# Mutations in a minibinder against a bacterial molybdenum cofactor carrier

The target is a bacterial molybdenum cofactor carrier: MESWQLERVVSGGQTGVDRAALDAARAAGVPIGGWCPKGRWAEDGPLPNDYPLQETPSPDPIVRTTWNVRDSDGTLILHPGGPLRGGTAQTELAARRMGKPCLVLTLDRPVEELVREIRRWLETENIRVLNVAGPRESQAPGIYRRAYEVLAALFRSLARRSDG

The starting binder is: SNYRQGRKILLQETPNGLFLALIMLLLQNDAVMAEIRRDGKASKANLRRLAEIKEKFAIARKTADELEAKYDAGDFDFDADKVNAIIKSLQ

Predicted complex (target, then binder):
């Protein structure tokens, strides 16, 4: 039986958690991708073309959100706490509706604890294509930096494991 | 305030019901498209079903946009029974 490994990170390409996931994974050498809305829309302007995301046929973000859940092995949601809203709530509903693994974590916890829990979950659920979602930057100012810190630590720790 | 009378719970559950309806319609659309790809052509029944999904999606999207606009404006005095009837009609 082959050992588990993370093969790809996908997101919707929005600011905040979506962008942090793509940037942290790419920096760690993990392939990235995903669906973005028709027009590559994000609140900071169209997603630059060097992000290898494919456009859905619709500008409605719920289509790209649903397709990223559909086309992944599991979904990690990172948020600052409280009830999920907007696109983040839609992501959780899509994952639950499809019966796909979904881990929801608040970013007010220590980085080391979050990394250990996510690693365990990735291995236990055999997640090779990871969808990452959470609030956009305007919804939770500072969320990009917090998500990047956690995700960079996570992906770096996975690279060291594959060496050994 | 309206939050303390249980309206907070209803407001959150009602938008989620519309989001779920939108998601379910997308999954139904995917299933019809997969059938068309397997068959190599779209039947009349397939086309009728896609048109029905498109119509229901437009209703759900409009309703969701209107409700979210009210919620963002702090207007929690909306007809929850009417919204829930719309959600039920989309099933």

All structures and outcomes here are computed rather than measured, with each effect judged by comparing predicted interfaces.

## Leu22Asp

With Leu22Asp, the binder is predicted to bind far less tightly than the starting design, which remains the baseline. Leu22, in the binder's first helix, rests against the target's Ile62, whereas the aspartate design cannot be placed reliably on the target. Burying a charge beside a hydrocarbon side chain probably costs too much, since nothing replaces the water it must shed.

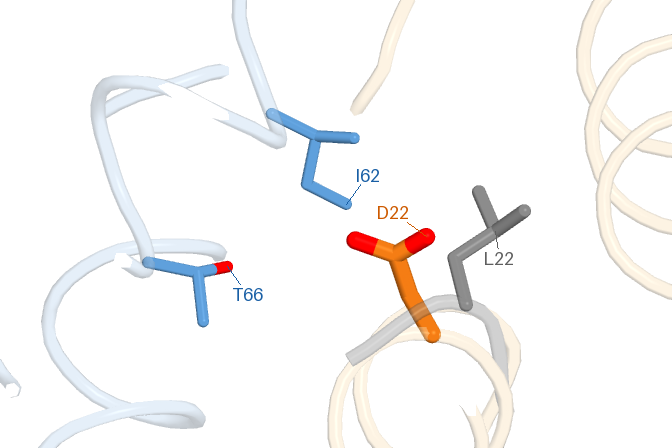
Leu22Asp is overlaid on the baseline pose near target Ile62 and Thr66, with the old side chain gray, the new one orange and target residues blue. Throughout, dashed lines are the polar contacts of just the one model drawn; the description keeps to bonds found in a majority of the models.

## Tyr71Gln

As a result of Tyr71Gln, predicted affinity is essentially neither gained nor lost, and the baseline stays. Tyr71, in the binder's second helix, lies against the target's Arg85, while glutamine makes no lasting contact. Aromatic rings often pair well with arginine, but this pairing seems to contribute little.

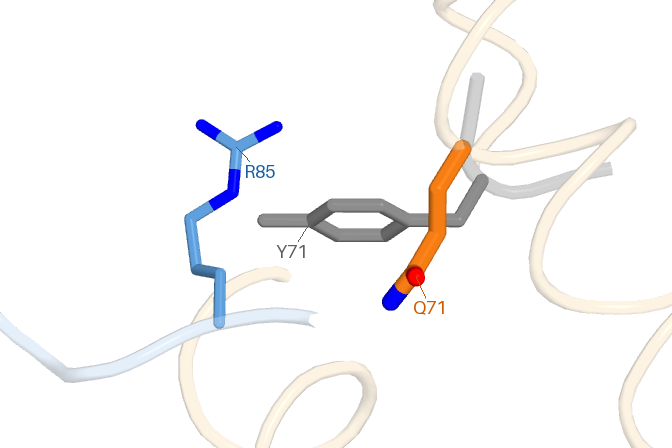
Tyr71Gln is shown with target Arg85.

## Tyr71Glu

Tyr71Glu modifies the same position, and modelled affinity holds steady. Glutamate could in principle form a salt bridge with the target's Arg85, yet it loses the tyrosine's contact and finds no stable partner. Opposite charges do not necessarily pair just because they are near each other. The baseline keeps tyrosine.

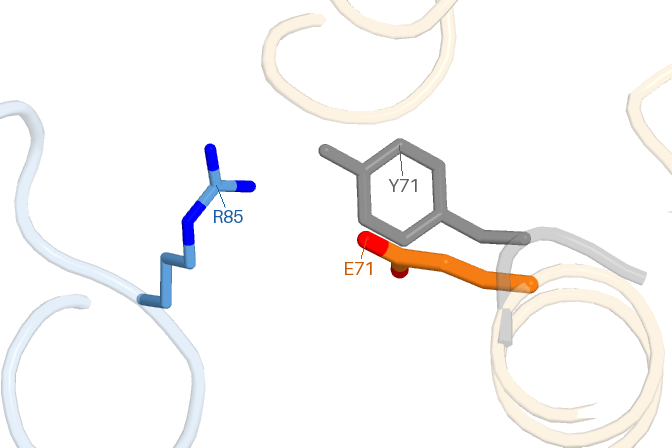
Tyr71Glu is shown with target Arg85.

## Leu26Ile

With Leu26Ile, the binder is expected to bind more tightly, and this design becomes the baseline. Both side chains reach from the first helix to the target's Ile62, Val63 and Thr66. Elsewhere, binder Gln12 now meets target Arg85, binder Ile23 meets target Gln90, and binder Leu27 meets target Thr66. Isoleucine branches closer to the backbone than leucine, which may let the helix sit more snugly.

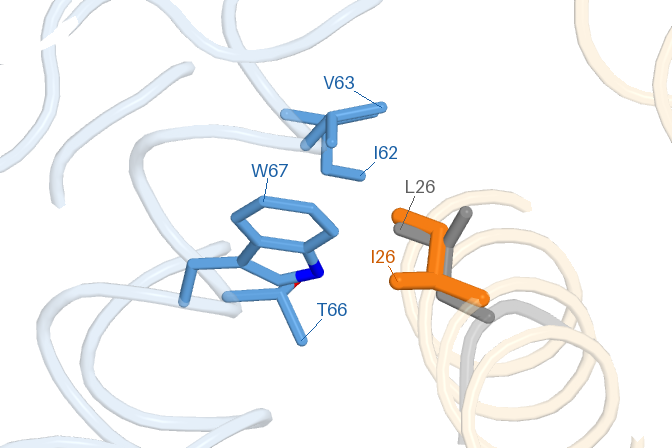
Leu26Ile is shown with target Ile62, Val63, Thr66 and Trp67.

## Phe19Asn

Phe19Asn brings no clear gain or loss of computed affinity and is not kept. The ring, on the first helix, covers the target's Gly86, Ala89, Gln90 and Leu93. Asparagine reaches only Gln90, but forms a hydrogen bond with it. Binder Asp30 gains contact with target Trp67, while binder Gln12 and Ile23 part from target Arg85 and Gln90, respectively. The new interactions may offset the lost coverage.

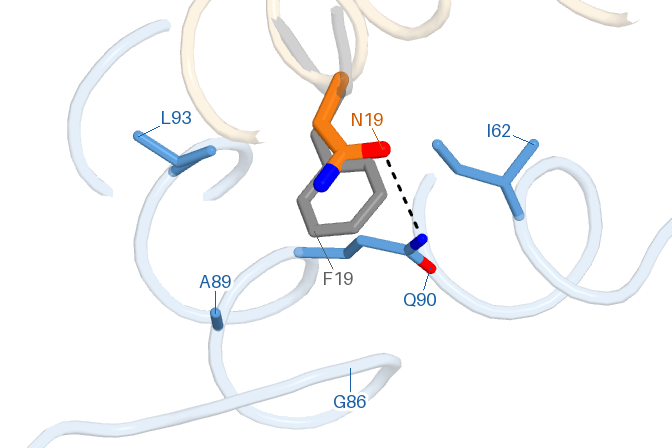
Phe19Asn is shown with target Ile62, Gly86, Ala89, Gln90 and Leu93.

## Met24Ile

Met24Ile alters the first helix, and predicted affinity stays level. Either side chain leans on the target's Arg97, suggesting that this contact does not depend on methionine's shape. Binder Gln12 and Ile23 again let go of target Arg85 and Gln90, at no evident cost. The baseline is unchanged.

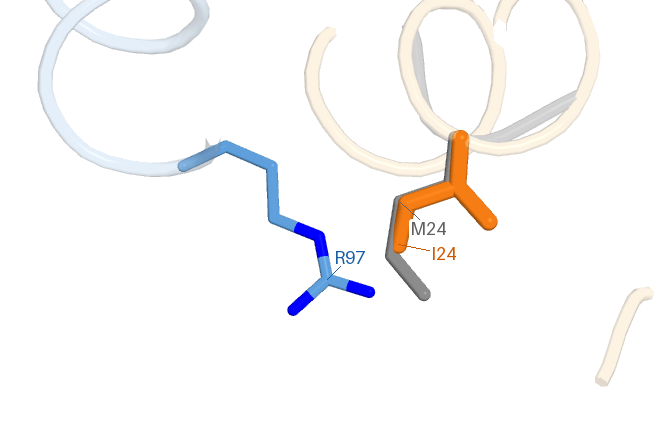
Met24Ile is shown with target Arg97.

## Arg61Leu

With Arg61Leu, the binder is modelled as binding far less tightly, so arginine stays. Arg61, in the binder's second helix, forms a salt bridge with Asp60 in a target loop. With leucine, the prediction finds no dependable arrangement of the complex. A shorter, uncharged side chain cannot supply that bridge, which likely helps hold the binder in position.

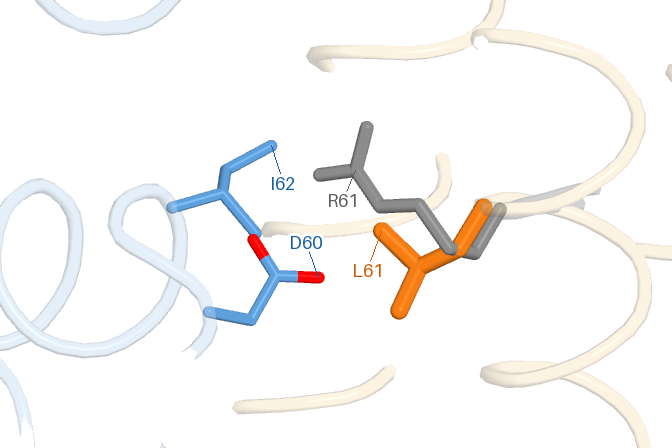
Arg61Leu is overlaid on the baseline pose near target Asp60 and Ile62.

## Gln12Leu

As a result of Gln12Leu, expected affinity hardly changes, and the mutation is set aside. Gln12, in the binder's first helix, touches the target's Arg85, while leucine has no consistent partner. This contact seems dispensable, as its loss in earlier designs also suggests.

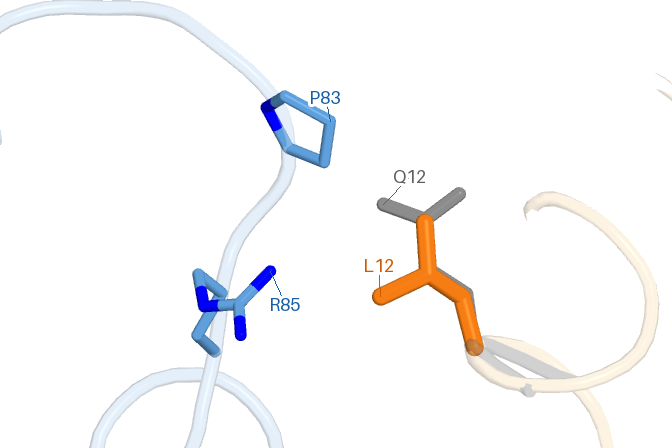
Gln12Leu is shown with target Pro83 and Arg85.

## Tyr71Gln in the Leu26Ile background

Tyr71Gln now modifies the baseline carrying Leu26Ile, and computed affinity again holds steady. Here neither tyrosine nor glutamine keeps in contact with the target, so there is probably little to lose. The contacts of binder Gln12 with target Arg85 and binder Ile23 with target Gln90 drop away. Tyrosine is retained.

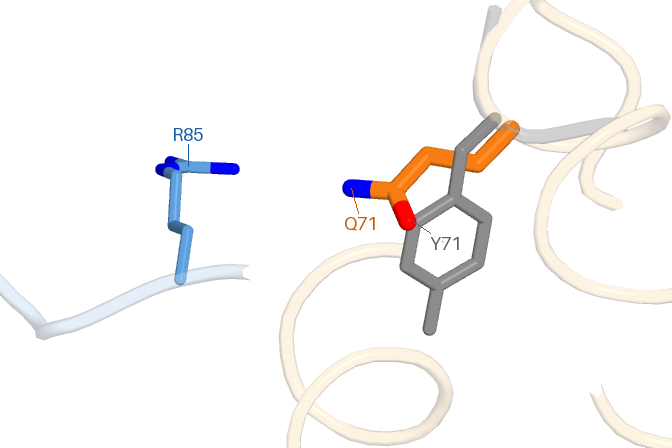
Tyr71Gln is shown in this background with target Arg85.

## Leu22Met

With Leu22Met, the binder is predicted to bind more tightly, and the mutation joins Leu26Ile in the baseline. Methionine preserves leucine's contact with the target's Ile62, and binder Tyr71 returns to target Arg85. Unlike aspartate, methionine keeps this first-helix position nonpolar, and its flexible, unbranched chain may fit around Ile62 better than leucine does.

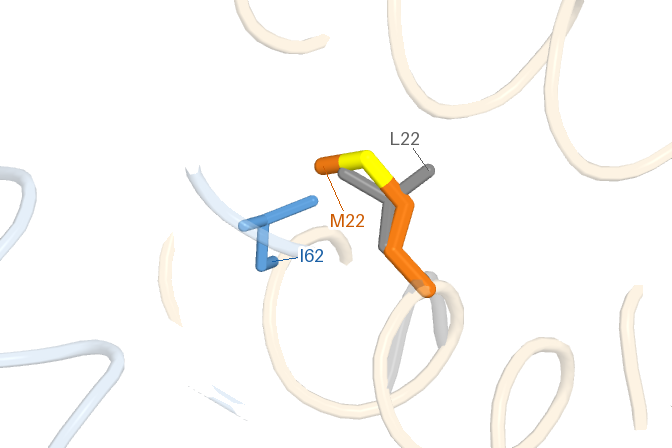
Leu22Met is shown with target Ile62.

## Met24Thr

Following Met24Thr, modelled affinity is about the same, so the baseline stands. Where methionine lies along the target's Arg97, threonine forms a hydrogen bond to it, and binder Ile23 and Leu27 also come against that arginine. Together with Met24Ile, this suggests that position 24 accepts either polar or nonpolar contact.

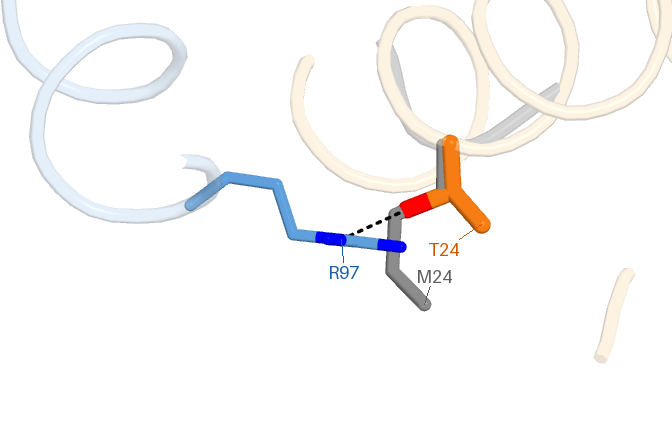
Met24Thr is shown with target Arg97.

## Leu27His

Leu27His changes the first helix, and predicted affinity falls sharply. Leucine touches the target's Thr66 and Met98, whereas histidine retains only Met98. A flat, polar ring is probably a poor substitute for an aliphatic side chain on this surface. The baseline keeps leucine.

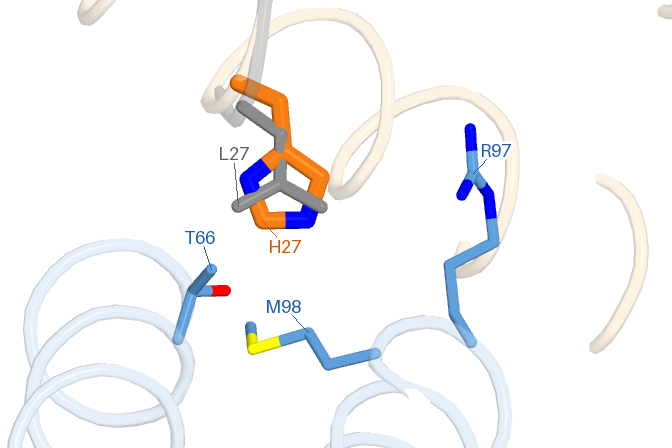
Leu27His is shown with target Thr66, Arg97 and Met98.

## Ile23Tyr

With Ile23Tyr, the binder is expected to bind far less tightly, and the mutation is dropped. Ile23, on the binder's first helix, nestles among the target's Ile62, Leu93 and Ala94. The tyrosine design yields no trustworthy binding geometry, so its contacts cannot be read. The likeliest explanation is that the large ring and its hydroxyl do not fit this nonpolar space.

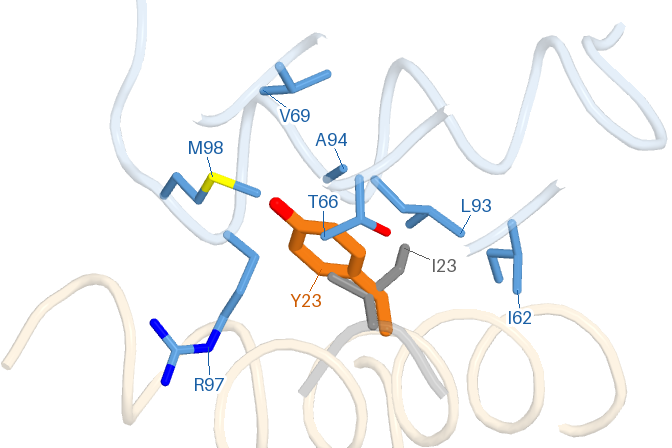
Ile23Tyr is overlaid on the baseline pose near target Ile62, Thr66, Val69, Leu93, Ala94, Arg97 and Met98.

## Phe19Tyr

As a result of Phe19Tyr, computed affinity shows no real gain or loss, and phenylalanine stays. Tyrosine keeps the contacts with the target's Gln90 and Leu93 but loses Gly86. Since asparagine is also tolerated, this first-helix position appears undemanding about both size and polarity.

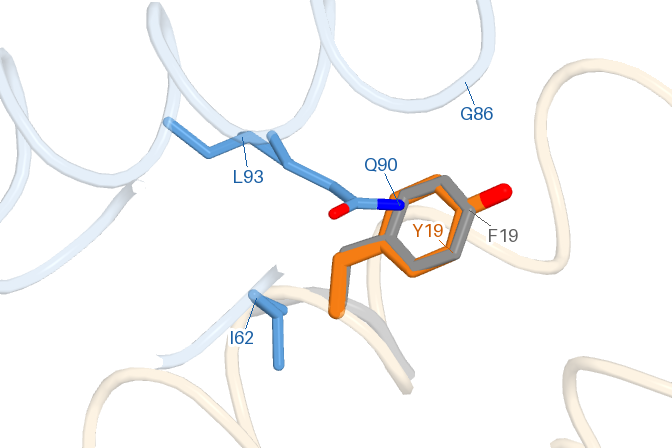
Phe19Tyr is shown with target Ile62, Gly86, Gln90 and Leu93.

## Pro15Ile

Pro15Ile modifies the first helix, and predicted affinity rises, so the mutation enters the baseline. Proline has no persistent target contact and isoleucine only grazes the target's Arg85, so the contacts do little to explain the gain. Proline lacks the backbone amide hydrogen used in helical hydrogen bonds, and replacing it may steady the helix.

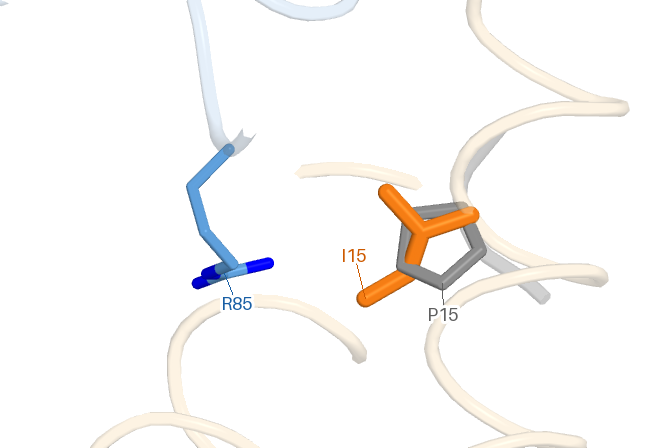
Pro15Ile is shown with target Arg85.

## Pro15Ile/Leu22Met/Leu26Ile

The best design overall carries Pro15Ile/Leu22Met/Leu26Ile and is predicted to bind far more tightly than the starting binder.

Its sequence is: SNYRQGRKILLQETINGLFLAMIMLILQNDAVMAEIRRDGKASKANLRRLAEIKEKFAIARKTADELEAKYDAGDFDFDADKVNAIIKSLQ

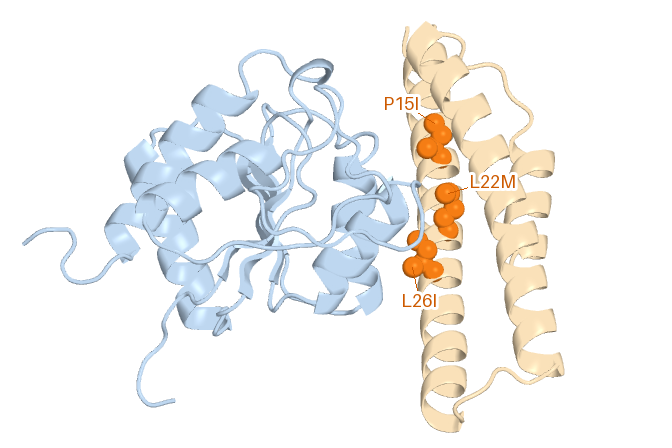
The final complex shows the target in pale blue and the binder in pale orange, with the Pro15Ile/Leu22Met/Leu26Ile side chains as orange spheres.

## What this target wants from a binder

The predictions favor a nonpolar face at binder positions 22, 23, 26 and 27, set against the helical surface formed by target Ile62, Val63, Thr66, Leu93, Ala94 and Met98. Shape seems to matter here: methionine is preferred to leucine at 22, and isoleucine to leucine at 26, while Ile23 and Leu27 are best retained. Isoleucine is also favored over proline at 15, perhaps for the sake of the helix.

Complementary charges surround this core, and the best supported is binder Arg61 opposite target Asp60. In the final model, binder Asp30 also forms a salt bridge with target Arg70, as binder Glu68 and Asp72 do with target Arg85, though no mutation tests these. Likewise untested are binder Asn16, Leu20 and Phe57, which meet target Leu93, Arg97 and Ile62, respectively. Binder positions 12, 19, 24 and 71 tolerate every substitution tried, without predicted benefit.

What the predictions disfavor is a negative charge at binder position 22, a bulky aromatic at 23, a polar ring at 27, and loss of the positive side chain at 61.